# Antibody Fv mutants against a Cupriavidus lysozyme inhibitor domain protein

A tryptophan stands out at this site, set in a strand among charged residues and near a loop of mostly small side chains. It belongs to the target, a C-type lysozyme inhibitor domain-containing protein from Cupriavidus. Nothing here is measured: all structures and outcomes are computed predictions.

Target sequence: MPRHLILSRTRIVALLAFVCASATAQAARAPGIDGVRFPEVRTMRYQCDGGKTLTVRYFNSQDNQAAVFRIDGKPVLAVSTVAASGARYVGGRYEWWTKGESGTLRDLMQAENAAPVLADCKAGS

Starting Fv: VH: EVQLVESGAEVKKPGSSVKVSCKASGDTLSKHAISWVRQAPGQGLEWMGGILPSVGLRNYAQKFQGRVTITADESTSTAYMELSSLRSEDTAVYYCARDPGGDDSSSDSEDDRQVWGQGTTVTVSS VL: QSALTQPASVSGSLGQSVTISCTGSSSYIGGDNEVSWYQQHPGKAPNLMIYDTNRPSGVSNRFSGSKSGNTASLTISGLQAEDEADYYCSSEGRNTPAVFGGGTKLTVL

Computed backbone of the complex, before any changes:
Amino acid sequence: MPRHLILSRTRIVALLAFVCASATAQAARAPGIDGVRFPEVRTMRYQCDGGKTLTVRYFNSQDNQAAVFRIDGKPVLAVSTVAASGARYVGGRYEWWTKGESGTLRDLMQAENAAPVLADCKAGS
Amino acid sequence: EVQLVESGAEVKKPGSSVKVSCKASGDTLSKHAISWVRQAPGQGLEWMGGILPSVGLRNYAQKFQGRVTITADESTSTAYMELSSLRSEDTAVYYCARDPGGDDSSSDSEDDRQVWGQGTTVTVSS
Amino acid sequence: QSALTQPASVSGSLGQSVTISCTGSSSYIGGDNEVSWYQQHPGKAPNLMIYDTNRPSGVSNRFSGSKSGNTASLTISGLQAEDEADYYCSSEGRNTPAVFGGGTKLTVL
């Protein structure tokens, strides 16, 4: 969200109350896989070329990062790989590459120069 | 104009940790990666890692994996780099930098500019 | 061995052109990796001069970047005294971490 209305700053009092309740709730409800926990979850909605869309959920901890998105209704779990200024997630046959608020979905079973499955994806506001 | 302001110089003992802050103005933290680069006296630039706040991803150079923690607080537009188990060879100037954006269709000249903080001198002395 | 190799120093006279090379494997220079060039004056933060082969807004057109095979090059035409600085190449891509070259000191004679 943009910084207009300073909504995130006005939540300091809510954060104090949330810390008391949310510490218990956060510890009990963080999604995880066999001891790997993801206390931070973010959702981004992208508009891509050809009127196509993609929603990506990002699951983060200090040491592990993953993304979940759907292709033809089927969920794909992709784990982050080493990159620098962008984010690369690989799962099954798919690669989701995002830099800034732009992204590209590729099918890794296709040739390296093949057209992306989803091109020129832009995050919504 | 986009600016990055880093926290002040630090003198640390070996074995301790340091946490350097990097505050962005101009509402740029969420759109771009923030990288941390250090430079020891008389030496070259060394990329330490970065964070992409929009998706929450953190990347670390292998050399620093396990010792460096990079975080961001979007509500204050501030990124942090914490380096633990300090040694004398960690004496360096620590820079934060906002990397250029990946979206060239917007034609925003601010998005193709990299912005650097002024640098934070960290001295590790026994 | 460093992943990116730059000459330790280069020199040129006022008004001449110089080229600074940055050599790496096909994983770092060839292919889809973005190679960038930074200028750093003593006591100052680095300044991005070229990202990939593009010039950011505000950078003089005397600076140009190119890439061929496993070598990237920064060319500075019409050398001026203010061009005397350290220059670093860097590489990043989807398949590799970011890395800097060792730096090149440019002396303007």

Numbering is sequential along each chain and follows no antibody scheme. Binder residues are marked VH or VL. Each mutant is made from, and compared with, the best design so far, called the reference.

In the starting model, CDR-H2 runs past target R42, Y58, N60 and Y89. CDR-L3 meets target W97, and both antibody chains close around the target loop from V82 to G86.

## 1. VL R94L

VL R94L leaves the predicted hold on the target far looser than that of the reference. In CDR-L3, the arginine lies against target W97 and forms a salt bridge with target E95, although it also sits near the positive charges of target R88 and R106.

Leucine removes that possible repulsion, but the model can no longer place the binder reliably. The reach and charge of arginine seem to be worth more than its like-charged neighbours cost. The change is dropped.

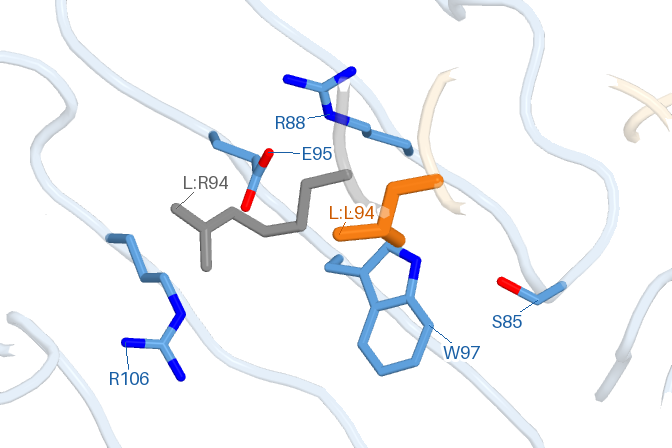
VL R94L, with the old side chain in gray, the new one in orange, and target S85, R88, E95, W97 and R106 in blue. In every panel, a dashed line is a polar contact in that particular model; the text follows the consensus of the predictions, so the two can differ.

## 2. VL E34N/R94W

VL E34N/R94W appears to impair predicted binding severely. Each original residue makes a salt bridge: VL E34 in CDR-L1 with target K99, and VL R94 with target E95. The neutral replacements can form neither.

A tryptophan could in principle stack on target W97 or a nearby arginine, but there is no dependable pose to support that. The loss cannot be divided between the two changes, and neither is kept.

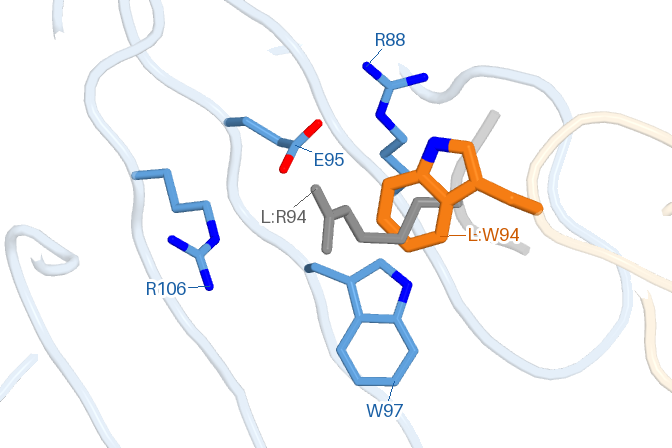
VL R94W with target R88, E95, W97 and R106.

## 3. VL R94I

Predicted consequence of VL R94I: greatly weakened binding. Like leucine, isoleucine is shorter than arginine and has no charge to offer target E95, and the binder's placement is again uncertain.

All three mutants with a hydrophobic residue here fare badly, which suggests that nonpolar surface beside target W97 is not enough. The starting design remains the reference.

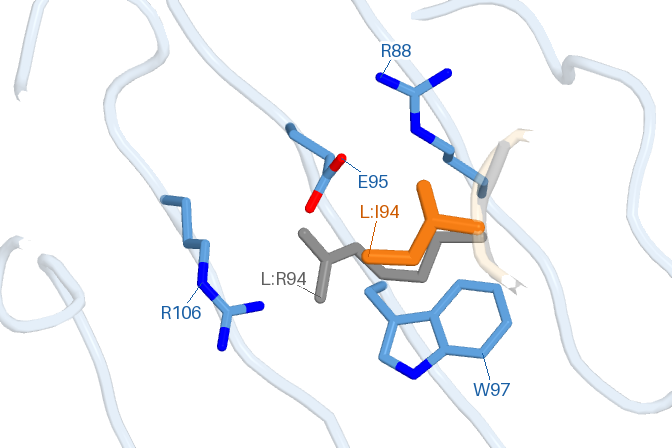
VL R94I, overlaid on the reference pose, with target R88, E95, W97 and R106.

## 4. VL D32Y/P97G

Against the reference, VL D32Y/P97G loses on predicted affinity. VL D32 in CDR-L1 starts close to the like charge of target E112, while VL P97 in CDR-L3 rests on target V82.

Tyrosine removes an unfavorable charge pairing, whereas glycine removes a packing surface and may make CDR-L3 more flexible. With no trustworthy pose for the mutant, contacts cannot show which change is responsible. Both are set aside.

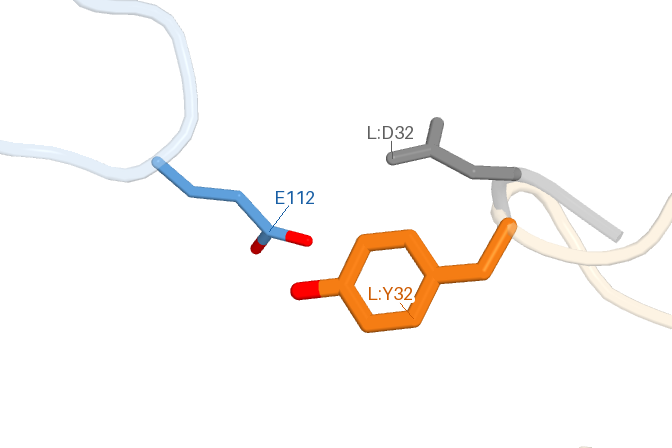
VL D32Y, overlaid on the reference pose, with target E112.

## 5. VH D27Q

With VH D27Q, modelled engagement with the target likely remains steady. Neither aspartate nor glutamine makes a lasting target contact from this CDR-H1 position, so the charge probably matters little to the interface. The reference keeps its aspartate.

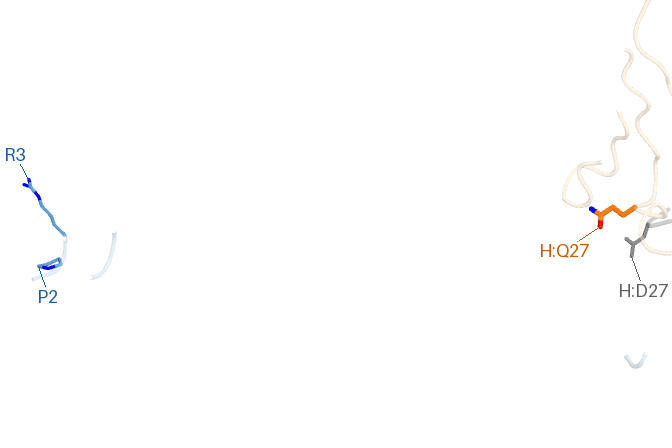
VH D27Q with target P2 and R3.

## 6. VH L57N

Flagging VH L57N: probably much tighter than the reference, as computed. The CDR-H2 leucine packs against target Q65, A87 and Y89. Asparagine keeps the contact with target A87 and forms hydrogen bonds with target S80 and Y89.

The two side chains are similar in size, so the gain plausibly comes from polarity: an amide can pair with hydroxyl groups that leucine can only cover. Elsewhere, VH N59 settles against target A84, and VL P97 leaves target V82. This mutant becomes the reference.

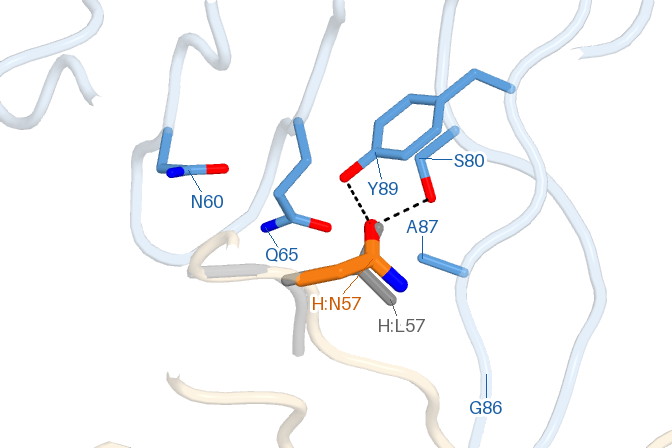
VH L57N with target N60, Q65, S80, G86, A87 and Y89.

## 7. VL D32Y/A98I

VL D32Y/A98I leaves the binder with a tighter predicted hold than the reference. VL D32 has no persistent contact in this reference, whereas tyrosine lies against target E112 and N113. In CDR-L3, VL A98 only grazes target A84, and the larger isoleucine packs against it.

VH K31 gains contact with target E101, and framework VH W47 with target V82 and A83. The salt bridge from VH R58 to target E40 goes, as does the packing of VH A33 on target S85 and VH N59 on target A83.

Both new side chains add packing, so neither takes sole credit. The result hints that VL P97G was the liability in mutant 4, though the background also differs. Both changes enter the reference.

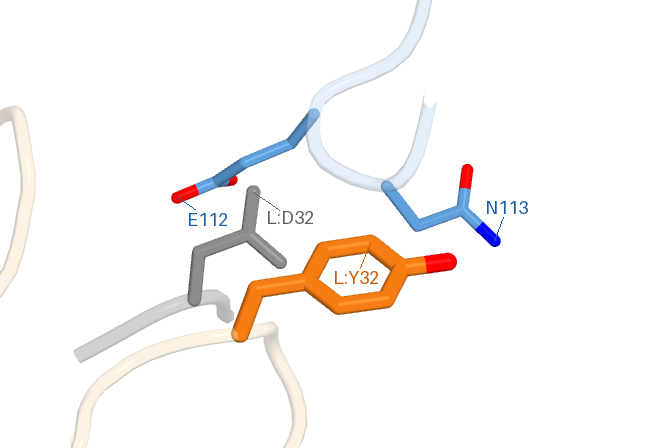
VL D32Y with target E112 and N113, the previous binder overlaid on the new pose.

## 8. VH D99I

VH D99I appears to have no real effect on predicted binding. The CDR-H3 aspartate only brushes target A84, S85 and G86. Isoleucine makes firmer contact with target A84, and VL P97 returns to target V82.

The added contacts bring no clear benefit, perhaps because VH W47 and VL I98 already cover target A84. The change is not carried forward.

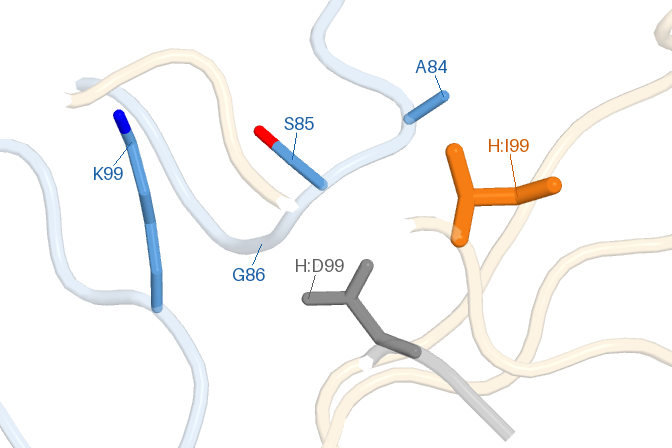
VH D99I with target A84, S85, G86 and K99.

## 9. VH R58Q/G101T

Expected consequence of VH R58Q/G101T: strengthened binding. VH R58 in CDR-H2, already without its salt bridge, merely skims target S61, Q62 and Q65. Glutamine instead hydrogen-bonds to the backbone of target S61 and Q62.

In CDR-H3, VH G101 is in marginal contact with target K99 and G100, while threonine bonds through its own backbone to target S102. VH L52 also gains packing on target G86. Both positions trade loose proximity for defined hydrogen bonds, and either could account for the gain. The pair joins the reference.

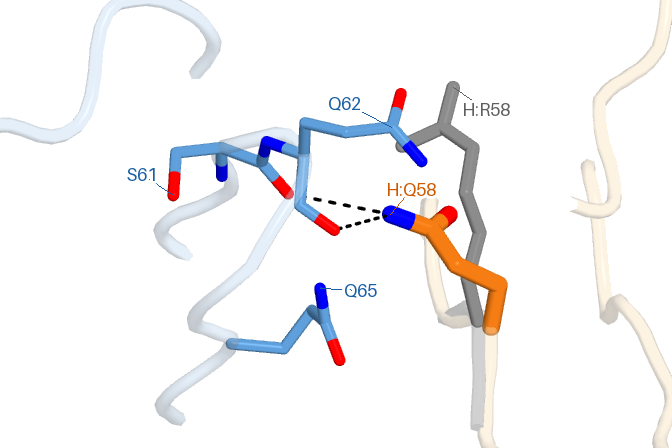
VH R58Q with target S61, Q62 and Q65.

## 10. VH T101S/S105Q

Against the reference, VH T101S/S105Q roughly ties on computed affinity. At VH position 101, the backbone bond to target S102 gives way to one with the backbone of target E101. Further along CDR-H3, VH position 105 scarcely reaches target K122 with either side chain, and VH D103 loses its packing on that lysine.

One backbone bond seems to substitute for another, with no evident need for the threonine methyl group. The reference is unchanged.

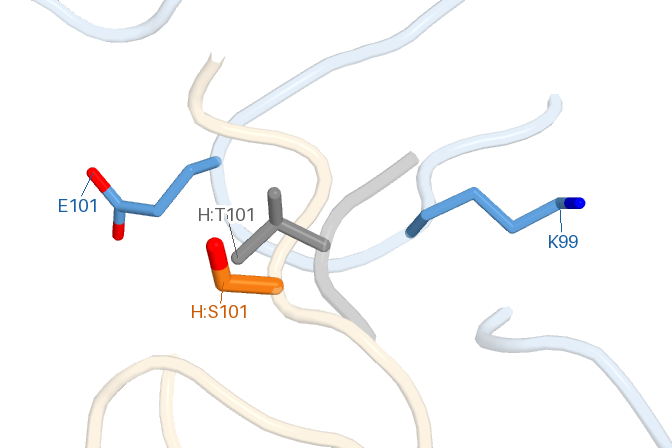
VH T101S with target K99 and E101.

## 11. VL E92L

With VL E92L, predicted engagement with the target likely fades. The CDR-L3 glutamate packs against target A84 and W97, and hydrogen-bonds to the backbone of target A84 and S85 and to the side chain of that serine. Leucine preserves the packing but makes none of these bonds.

Other contacts shift both ways: VH L52 gains target A87, for example, while VH W47 loses target A83. The simplest inference is that this target loop needs an acceptor for its backbone amides and hydroxyl. Glutamate stays.

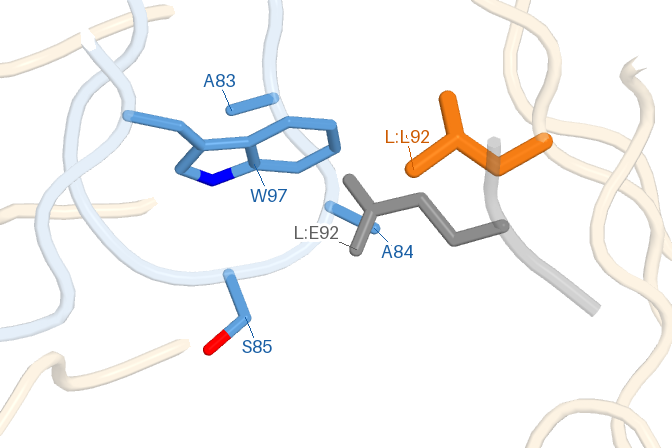
VL E92L with target A83, A84, S85 and W97.

## 12. VH Q58N/VL E92I

Flagging VH Q58N/VL E92I: probably far looser than the reference in the model. The shorter amide at VH position 58 bonds to target Q65 in place of the backbone of target S61 and Q62. VL I92 lies against target A83 and A84, but lacks both the glutamate's hydrogen bonds and its contact with target W97.

VL Y32 and R94 also lose packing on target N113 and E112, respectively. New contacts, including a bond from VH D99 to target S85, evidently do not compensate. This fits a need for polar bonding at VL position 92, although the VH change may share the blame. Neither is kept.

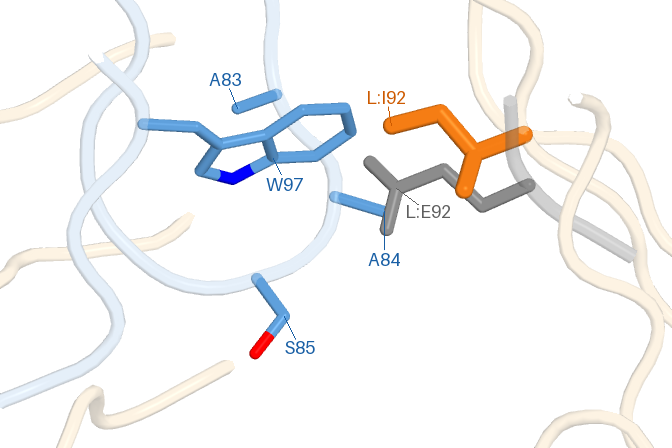
VL E92I with target A83, A84, S85 and W97.

## 13. VH S54Y

VH S54Y leaves the modelled hold on the target much looser than in the reference. The CDR-H2 serine bonds through its backbone to target R42, which also engages VH P53 and framework VH E74.

Tyrosine has the same backbone, so its bulk may be what disturbs this cluster. The mutant has no reliable pose in which to check that idea. Serine is retained.

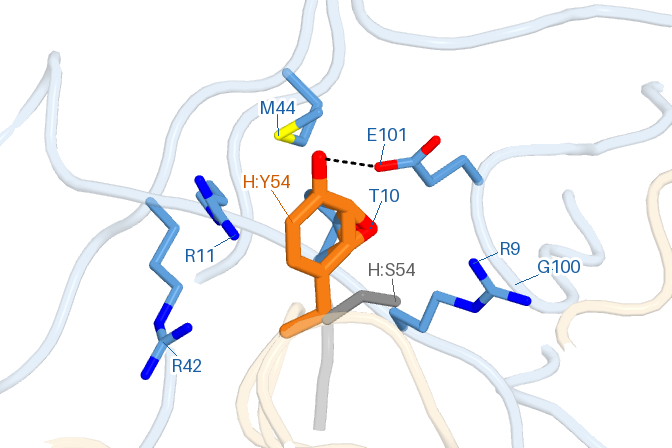
VH S54Y with target R9, T10, R11, R42, M44, G100 and E101.

## 14. VH S54N/D103E

VH S54N/D103E appears to impair computed binding. VH N54 keeps the backbone bond to target R42 and adds a bond to the backbone of target G100. In CDR-H3, VH D103 rests on target K122, whereas the longer glutamate only grazes target K99, S102 and T104.

The lost lysine contact is a doubtful explanation, since mutant 10 loses it at no clear cost. A preference for a small residue at VH position 54 would fit both replacements tried there, but the contacts do not settle the cause. The reference stands.

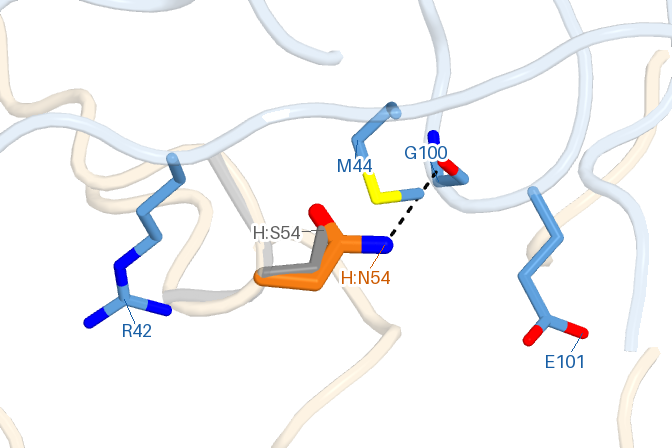
VH S54N with target R42, M44, G100 and E101.

## The best design

Mutant 9 is the best overall, carrying VH L57N/R58Q/G101T and VL D32Y/A98I. It is predicted to bind far better than the start, and its interface is modelled with confidence.

Final Fv: VH: EVQLVESGAEVKKPGSSVKVSCKASGDTLSKHAISWVRQAPGQGLEWMGGILPSVGNQNYAQKFQGRVTITADESTSTAYMELSSLRSEDTAVYYCARDPTGDDSSSDSEDDRQVWGQGTTVTVSS VL: QSALTQPASVSGSLGQSVTISCTGSSSYIGGYNEVSWYQQHPGKAPNLMIYDTNRPSGVSNRFSGSKSGNTASLTISGLQAEDEADYYCSSEGRNTPIVFGGGTKLTVL

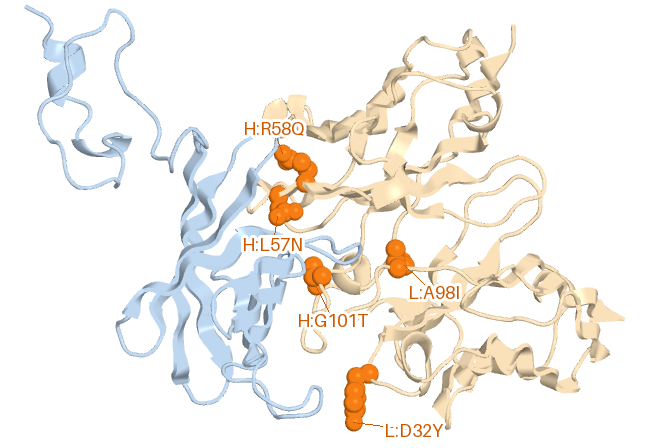
The whole final complex, with the target in pale blue, the binder in pale orange, and side chains that differ from the start as orange spheres.

## What this target wants from a binder

The predictions favor a polar CDR-H2. The clearest case is asparagine at VH position 57, bonding to target S80 and Y89. Beside it, they favor a small serine at VH position 54, near target R42. VH Q58, reaching the backbone of target S61 and Q62, is favored jointly with VH T101, whose backbone bonds to target S102.

At target A84 and S85, the models prefer a hydrogen-bond acceptor, VL E92, with nonpolar packing around it from VH W47 and VL I98. That isoleucine is supported only together with VL Y32, which covers target E112 and N113. Arginine is preferred at VL position 94, although its starting contacts with target E95 and W97 give way in the final model to packing on target L108 and E112 and a backbone bond to target R88. VL E34 keeps its salt bridge with target K99, but is never tested alone.

The predictions argue against hydrophobic replacements at VL positions 92 and 94, a bulky ring at VH position 54 and, less certainly, glycine at VL position 97. Overall, they favor adding packing where contact is sparse while keeping partners for the target's backbone and hydroxyl groups.